The target was the toxin RelE from Candidatus Saccharibacteria, a member of a family whose toxins typically cut messenger RNA.

Target sequence: MSTGGRYLVQFDPYTKNHFIKSITKRYSSRQWQATRKSLEFVLEHIDQHILTDKARTIHASDVGRIVKLYFKIAGTKDSARGSGNRAIVFLDDTLHIARVLLVYSKKEICQPNETVKWQKVINEQFPEIMKKFPGR

The binder was a small protein of 66 residues whose two helices both contacted the target.

Starting binder sequence: QDDDDWDEEMISFLRRFAPQMREALRNGGSGDESTREEFERLLRALATFFLQQYQYRLEELRRRRQ

Predicted complex (target, then binder):
């Protein structure tokens, strides 16, 4: 029986080194830190937000979920969806860990097929996570 | 590559982890199964986090040698 439901949030080193560094070149450190705090708040309480327009479940299994979050950079006028900013997150529903795997902008990922590109990265960099979702 | 970034991520995780662990320790004297399960979950999450950080660092160092 669970009464908590708070998730511990971590940003995977892969996404810090490959995507977040690009974001901090475009935006101030203060804007990114405020944005990160907002993402951490949503993810810590993800089950209150999963049925909103800020999140979409992509895969689910008995041990976890892959979710896509929509977010804006703090201090910009964009909406979360209109910004093109996306985060791909693995939710470990046994340990209550929210592990941010990718943070990217559709505007910075060249088309075509944004979805194919991030799925390829996840399959290559996180095969141990993707094993948890048979049938994908 | 940047040890300061690695330390910042560990500090950020522990900053969120510590309040939850303190709460679990305050409640742990009850003997309640739910409280024990929460404490054990937090310990497993911490171990998982450190092992993942350690393994990532080792792989990064191996790639740089090549």
């Amino acid at each position: 029986m669970s009464t908590g439901g708070r998730y511990l949030v971590q940003f995977d080193p892969y996404t810090k080194n490959h995507f977040i560094k690009s974001i901090t070149k475009r935006y101030s450190s203060r804007q990114w830190q405020a944005t990160r705090k907002s993402l951490e708040f949503v993810l810590e309480h993800i089950d209150q937000h999963i049925l909103t327009d800020k999140a979409r479940t992509i895969h689910a299994s008995d041990v976890g979920r892959i979710v896509k979050l929509y977010f804006k950079i703090a201090g910009t006028k964009d909406s979360a969806r209109g910004s093109g900013n996306r985060a791909i997150v693995f939710l470990d529903d046994t340990l209550h860990i929210a592990r941010v795997l990718l943070v990217y902008s559709k505007k910075e990922i060249c088309q075509p097929n944004e979805t194919v590109k991030w799925q390829k990265v996840i399959n290559e960099q996180f095969p141990e996570i993707m094993k948890k979702f048979p049938g994908r | 590559q940047d040890d300061d970034d690695w330390d910042e991520e560990m500090i950020s995780f522990l900053r969120r982890f510590a309040p939850q662990m303190r709460e679990a320790l305050r409640n742990g004297g009850s003997g309640d199964e739910s409280t024990r399960e929460e404490f054990e979950r937090l310990l497993r999450a911490l171990a998982t986090f450190f092992l993942q950080q350690y393994q990532y660092r080792l792989e990064e160092l191996r790639r740089r040698r090549q």

In the starting design, helix 1 ran acidic and basic side chains past the target's helices. The binder's Glu9 formed salt bridges with the target's Lys16 and Arg36, and its Arg16 paired with Glu40. Further along, Phe13 and Phe17 lay against Leu8. Helix 2 covered the strands and a nearby loop: Arg41 reached Leu95 and His96, Ala45 met Ile97, Phe49 lay on Gln10, and Tyr56 sat by Pro13 and Asn17. Every structure and every outcome described here was computed, not measured in a laboratory. Each trial was compared with the working design, meaning the best one so far.

Trial 1 made four swaps: aspartate 5 to asparagine, glutamate 9 to glutamine, arginine 16 to methionine and tyrosine 56 to glutamate. Asp5 had used its backbone to hydrogen-bond Lys16. Glu9 had paired with Lys16 and Arg36, and Arg16 with Glu40, while Tyr56 had packed on Pro13 and hydrogen-bonded Asn17. The set was predicted to be harmful, so the working design stayed as it was. The model could not place the variant with confidence, leaving no new contacts to read. One likely contributor was the neutral glutamine 9, which could not form Glu9's salt bridges, but the swaps were not separated.

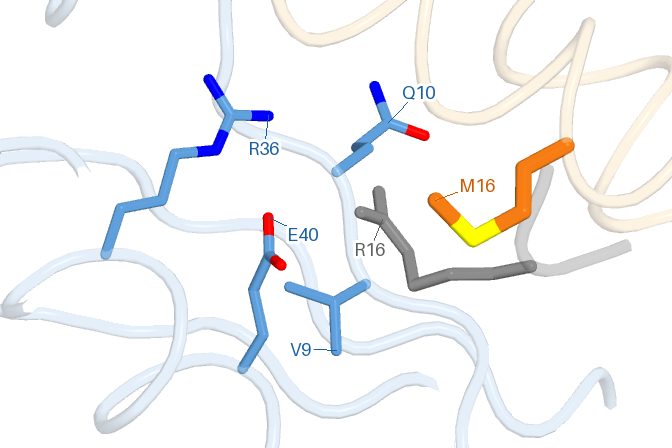
Arginine 16 to methionine, with the old side chain gray, the new one orange and the target's Val9, Gln10, Arg36 and Glu40 blue; the variant is laid onto the earlier design's pose. Here and below, any dashes link polar atoms that lie close in one sampled model; the discussion ignores those that don't recur across predictions.

Trial 2 swapped glutamate 9 to leucine, glutamine 20 to asparagine and glutamate 60 to lysine. Glu9 had the contacts just described, Gln20 packed on the target's Arg6, and Glu60, far along helix 2, had no steady contact. Again the prediction was harmful, and nothing was carried forward. No reliable placement emerged. Leucine 9 would have set an uncharged, greasy side chain beside Lys16 and Arg36, which may have contributed.

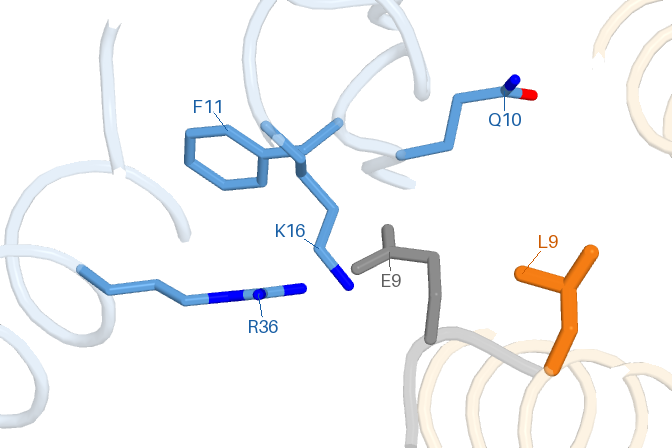
Glutamate 9 to leucine, laid onto the earlier design's pose, near the target's Gln10, Phe11, Lys16 and Arg36.

Trial 3 worked on helix 1 only: tryptophan 6 to leucine, proline 19 to arginine and glutamate 23 to aspartate. Trp6 and Pro19 had touched nothing steadily, while Glu23 had formed a salt bridge with Arg6. This trio was predicted to be helpful and became the working design. Leucine 6 now packed on Pro13 and Lys16, and aspartate 23 kept the salt bridge. Phe13 added a contact with Gln10, and Gln20's side chain hydrogen-bonded the backbone of Tyr7. There were costs: arginine 19 lay near the like-charged Arg6, and Glu9 lost its salt bridge with Lys16. The smaller, greasy leucine probably suited the spot by Pro13, though the gain belonged to the set.

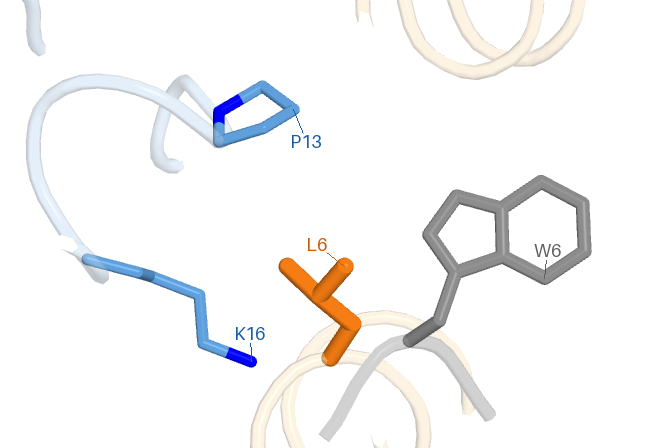
Tryptophan 6 to leucine, near the target's Pro13 and Lys16.

Trial 4 combined glutamate 9 to aspartate, arginine 19 to leucine, arginine 41 to isoleucine and alanine 45 to lysine. On helix 2, Arg41's side chain had hydrogen-bonded the backbone of Leu95 and packed on Leu95 and His96, and Ala45 had rested on Ile97. Glu9 still paired with Arg36. The result was predicted to be strongly harmful, and the working design did not change. With no trustworthy placement, the cause stayed open; a charged lysine 45 against the greasy Ile97 was one plausible problem.

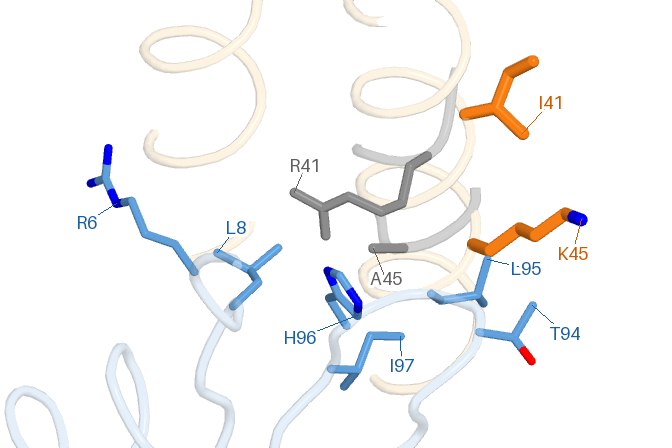
Arginine 41 to isoleucine and alanine 45 to lysine, laid onto the earlier design's pose, near the target's Arg6, Leu8, Thr94, Leu95, His96 and Ile97.

Trial 5 returned to helix 1 with glutamate 9 to glutamine and arginine 16 to histidine. Arg16 had packed on Val9 and Glu40, hydrogen-bonded the backbone of Val9 and paired with Glu40, though it also sat near the like-charged Arg36. The pair was predicted to be strongly harmful and was dropped. The model lost its hold on the interface. Glutamine 9 again removed the charge facing Arg36, a likely part of the damage, but histidine 16 could not be judged alone.

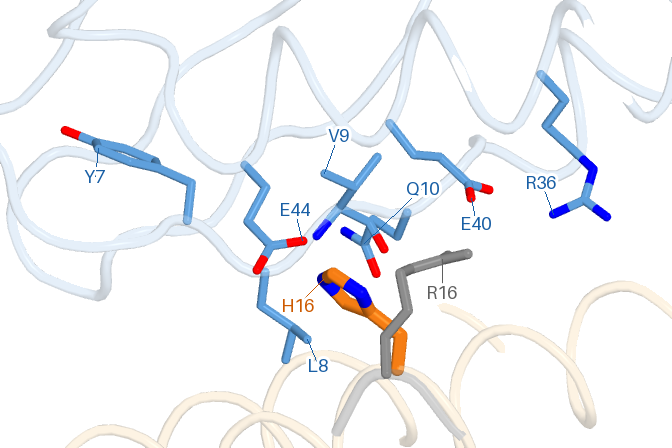
Arginine 16 to histidine, laid onto the earlier design's pose, near the target's Tyr7, Leu8, Val9, Gln10, Arg36, Glu40 and Glu44.

Trial 6 was a single swap near the start of helix 1, aspartate 2 to glutamate. Asp2 had no steady contact. The change was predicted to be helpful, and it was carried forward. Glutamate 2 formed a salt bridge with Lys21, while Leu6 gave up its packing on Pro13. Both residues are acidic, so the longer side chain probably made the difference in reach.

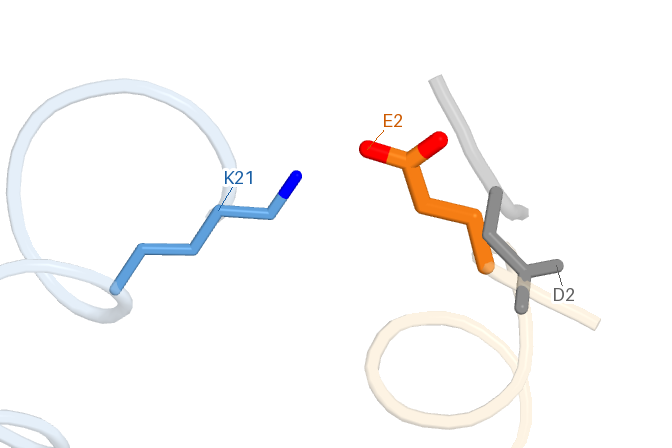
Aspartate 2 to glutamate, near the target's Lys21.

Trial 7 changed only phenylalanine 49 to glutamine, in helix 2. Phe49 had packed on Gln10. This one swap was predicted to be strongly harmful, so phenylalanine stayed. No dependable placement remained. Glutamine lacks the greasy aromatic ring, and that loss is the likeliest reason.

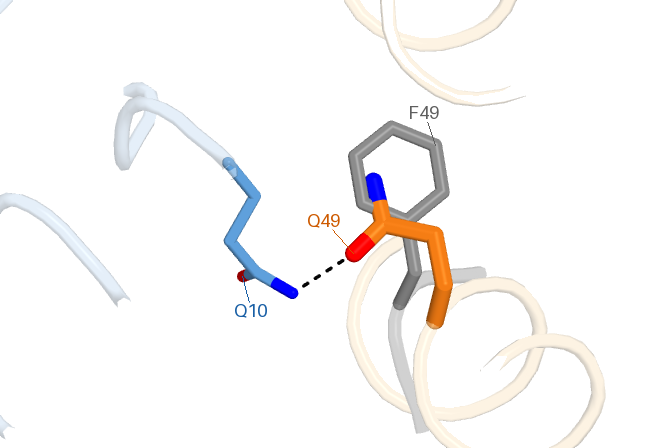
Phenylalanine 49 to glutamine, near the target's Gln10.

Trial 8 brought together aspartate 5 to valine, arginine 41 to leucine, glutamine 52 to serine and tyrosine 56 to phenylalanine. Asp5 no longer had a steady contact. Arg41 held Leu95 and His96 as before, Gln52 hydrogen-bonded Gln10 and packed on Arg99, and Tyr56 packed on Pro13 and Tyr14 and hydrogen-bonded Asn17. The group was predicted to be strongly harmful and was not kept. The placement was uncertain throughout. Leucine 41 could not have made arginine's side-chain hydrogen bond, which may have mattered, but four changes came at once.

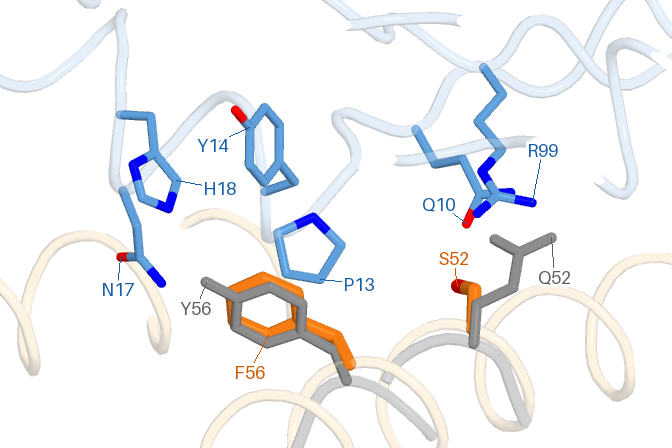
Tyrosine 56 to phenylalanine and glutamine 52 to serine, near the target's Gln10, Pro13, Tyr14, Asn17, His18 and Arg99.

Trial 9 swapped glutamate 8 to leucine and arginine 41 to lysine. Glu8 had only grazed Gln33, whereas Arg41 had its full set of contacts with Leu95 and His96. Together the swaps were predicted to be strongly harmful, leaving the working design in place. The new interface could not be resolved. Lysine keeps arginine's positive charge, so if position 41 was to blame, charge alone was not enough there.

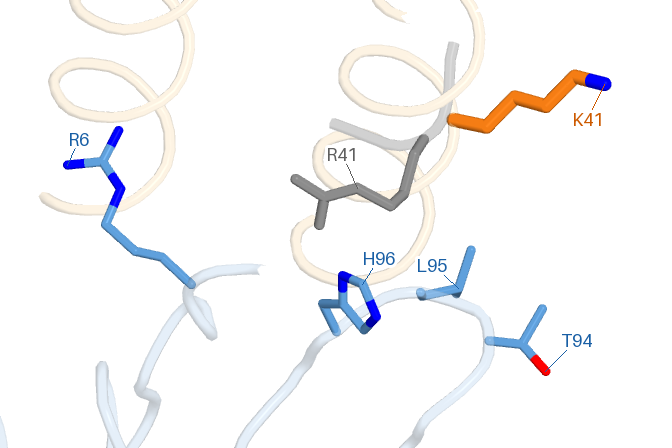
Arginine 41 to lysine, laid onto the earlier design's pose, near the target's Arg6, Thr94, Leu95 and His96.

Trial 10 made three swaps: leucine 6 to isoleucine, glutamate 9 to proline and phenylalanine 49 to asparagine. Leu6 had no steady contact by then, Glu9 packed on Phe11 and Arg36 and paired with Arg36, and Phe49 packed on Gln10. The outcome was predicted to be strongly harmful, and all three were discarded. No firm placement was found. Asparagine 49, like the glutamine tried there alone, replaced a greasy ring with a polar group, which could account for much of the harm.

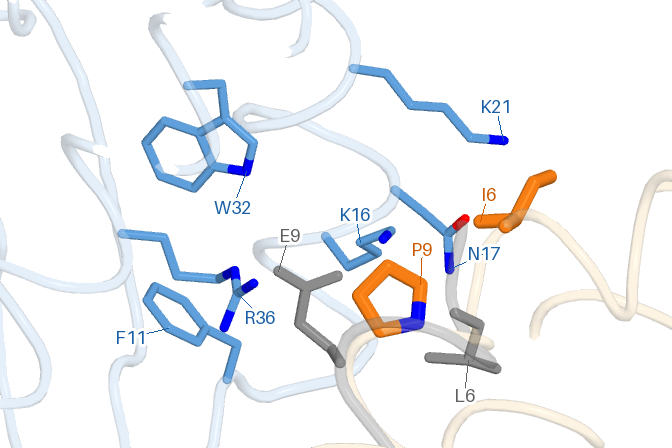
Glutamate 9 to proline and leucine 6 to isoleucine, laid onto the earlier design's pose, near the target's Phe11, Lys16, Asn17, Lys21, Trp32 and Arg36.

Trial 11 paired arginine 16 to glutamine with glutamine 52 to leucine. Arg16 now formed salt bridges with Glu40 and Glu44, and Gln52 touched Gln10 and Arg99. The pair was predicted to be helpful and became the working design. Glutamine 16 packed on Val9, and its side chain hydrogen-bonded that residue's backbone. Leucine 52 kept the packing on Arg99 without the hydrogen bond to Gln10. Glu9 gained a hydrogen bond to the backbone of Phe11, and Thr48 packed on Leu95, while Ser12 lost Arg36 and Phe17 lost Leu8. Glutamine, polar but uncharged, probably suited Val9's backbone, though leucine 52 may share the credit.

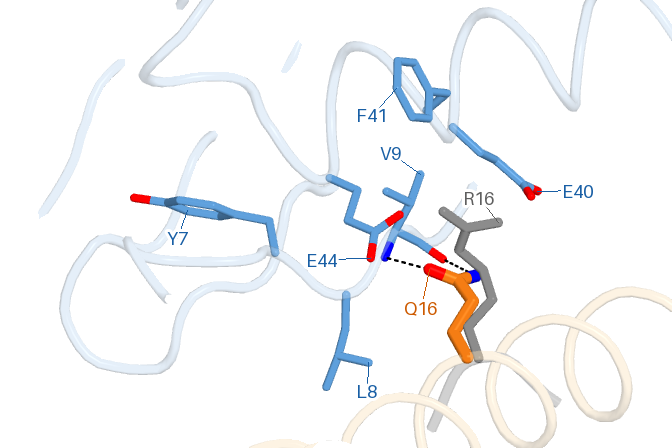
Arginine 16 to glutamine, near the target's Tyr7, Leu8, Val9, Glu40, Phe41 and Glu44.

Trial 12 swapped aspartate 7 to arginine, phenylalanine 39 to valine, threonine 48 to alanine and leucine 58 to glutamate. Only Thr48 had touched the target, packing on Leu95 and Ile97. The set was predicted to be helpful and was carried forward. Alanine 48 made only marginal contact with those residues, the other three still made none, and Arg44 lost its packing on Leu95. The contacts do not explain this gain.

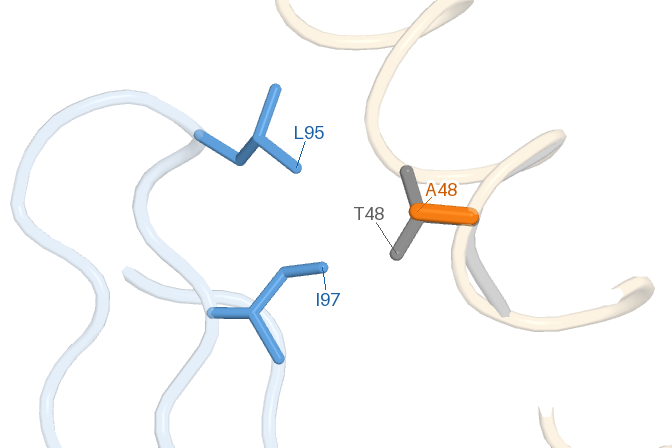
Threonine 48 to alanine, near the target's Leu95 and Ile97.

Trial 13 combined serine 12 to arginine, glutamine 16 to phenylalanine, arginine 41 to isoleucine and glutamine 53 to serine. Ser12 had hydrogen-bonded Arg36 and Glu40, Gln16 held Val9, Arg41 held Leu95 and His96, and Gln53 had little more than a brush with Gln10. The combination was predicted to be strongly harmful and went no further. Its placement was unreliable. Arginine 12 would have brought positive charge toward Arg36, a possible contributor among several.

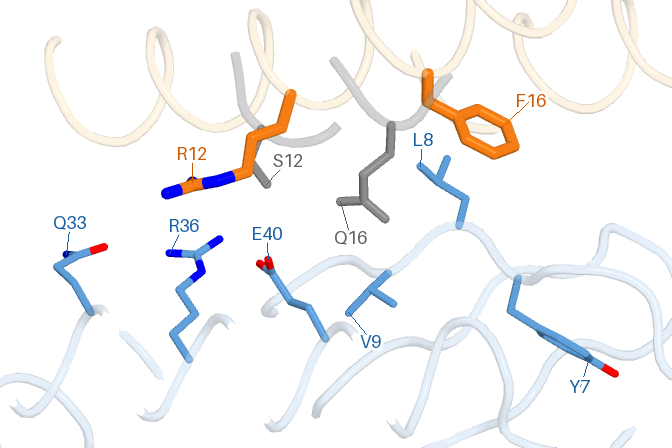
Serine 12 to arginine and glutamine 16 to phenylalanine, near the target's Tyr7, Leu8, Val9, Gln33, Arg36 and Glu40.

Trial 14 tested glutamate 59 to alanine alone, late in helix 2, where the glutamate had no steady contact. It was predicted to be harmless, with no clear gain, so glutamate stayed. Alanine touched nothing either, which fits a position away from the interface.

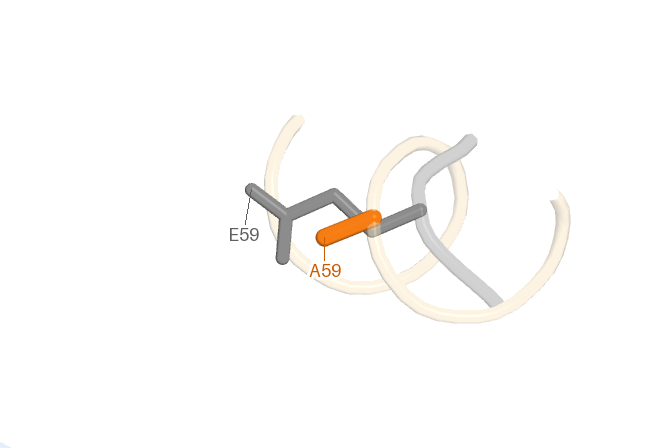
Glutamate 59 to alanine, with no target residue close enough to be drawn.

Trial 15 swapped glycine 29 to lysine, in the loop between the helices, and arginine 65 to leucine, near the end of the chain. Neither had met the target. The pair was predicted to be harmless and was not adopted. The new residues made no contact. Elsewhere, Glu9 packed on Gln10 and Arg44 on Leu95, while Glu8 lost a salt bridge with Lys16; these shifts came with no clear overall change.

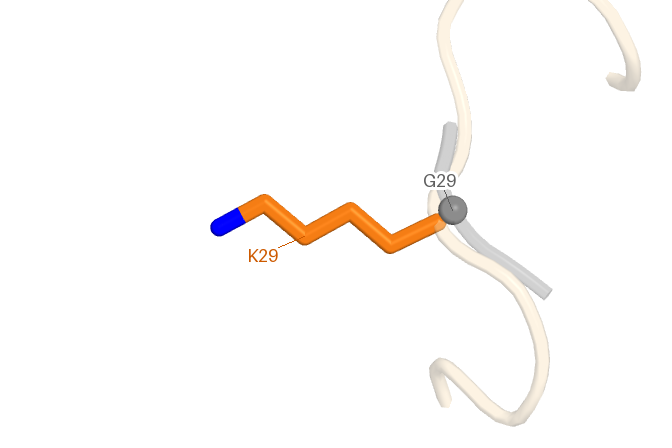
Glycine 29 to lysine, with no target residue close enough to be drawn.

Trial 16 made glutamine 16 to phenylalanine, glutamine 20 to glutamate and arginine 41 to tyrosine. Gln16 had held Val9, Gln20 had packed on Arg6 and Leu8 and hydrogen-bonded the backbone of Tyr7, and Arg41 had held Leu95 and His96. The trio was predicted to be strongly harmful, and the working design stood. The binder took up a different position: tyrosine 41 packed on Arg6, and the new residues at 16 and 20 had no steady contact. Phenylalanine 16 could not replace glutamine's side-chain hydrogen bond, perhaps one reason the old arrangement was lost.

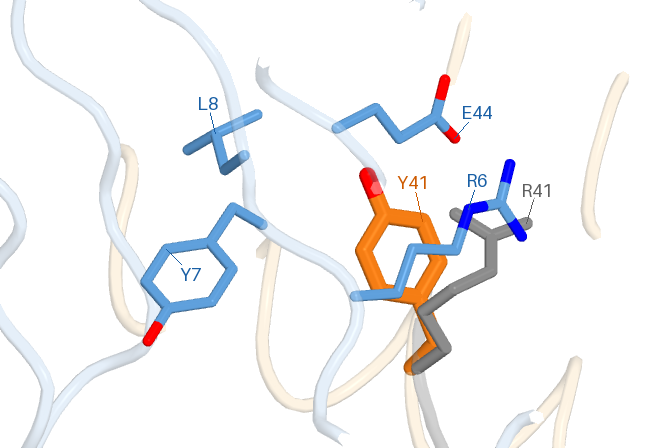
Arginine 41 to tyrosine, with the old binder laid onto the new pose, near the target's Arg6, Tyr7, Leu8 and Glu44.

Trial 17 swapped phenylalanine 13 to glutamine and arginine 41 to aspartate. Phe13 had packed on Leu8 and Gln10, and Arg41 had its usual contacts. The pair was predicted to be strongly harmful and was rejected. No confident arrangement replaced the old one. Polar glutamine 13 was probably a poorer partner for the greasy Leu8, though aspartate 41 also reversed a charge.

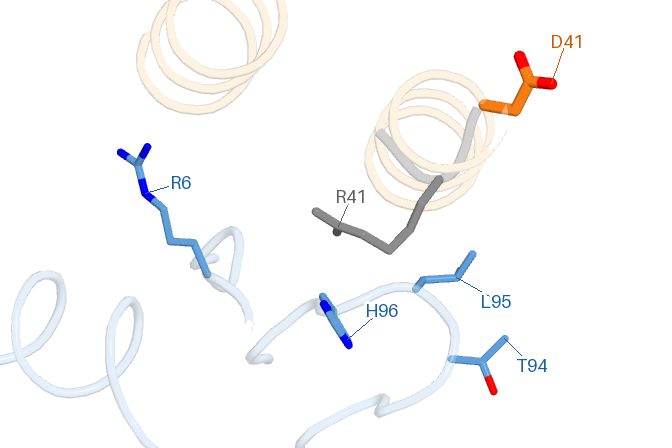
Arginine 41 to aspartate, laid onto the earlier design's pose, near the target's Arg6, Thr94, Leu95 and His96.

The best design overall was therefore the one set by trial 12, predicted to be a large improvement on the start.

Final binder sequence: QEDDDLREEMISFLRQFARQMRDALRNGGSGDESTREEVERLLRALAAFFLLQYQYREEELRRRRQ

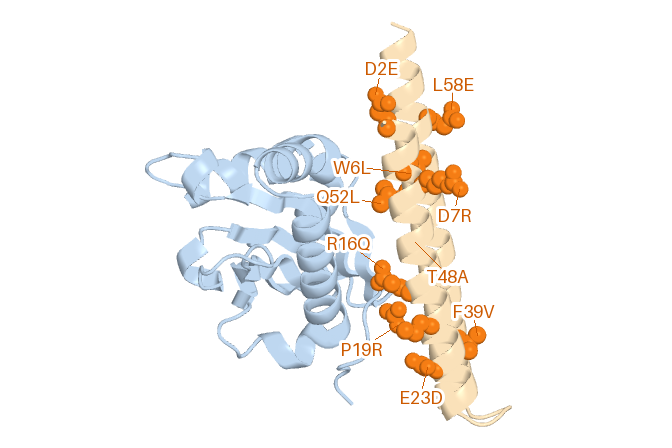
The whole final complex, with the target pale blue, the binder pale orange and the side chains that differ from the start shown as orange spheres.

For this target, the predictions favored an acidic patch on helix 1 facing Lys16 and Arg36. Glutamate 9 was central to it, and every set that replaced it fared badly, even with aspartate, though never in isolation. Next to it, the small, polar serine 12 served Arg36 and Glu40. Position 16 favored glutamine against Val9; sets with methionine, histidine or phenylalanine there all lost. Phenylalanine 13 suited Leu8 and Gln10, glutamine 20 suited the stretch from Arg6 to Leu8, and an acid at 23 answered Arg6.

On helix 2, phenylalanine 49 had the clearest support, because changing it alone was strongly harmful in the model. Arginine 41 came next: no set that replaced it succeeded, whether with a greasy, aromatic, acidic or even lysine side chain, but other swaps always came along. Small alanine 45 fitted Ile97, leucine 52 was accepted beside Arg99, and tyrosine 56 served Pro13 and Asn17. The predictions advised against stripping charge from position 9, greasy side chains at 16 and polar ones at 49. Positions 29, 59 and 65, away from the contact surface, appeared free to vary, at least for the swaps tried.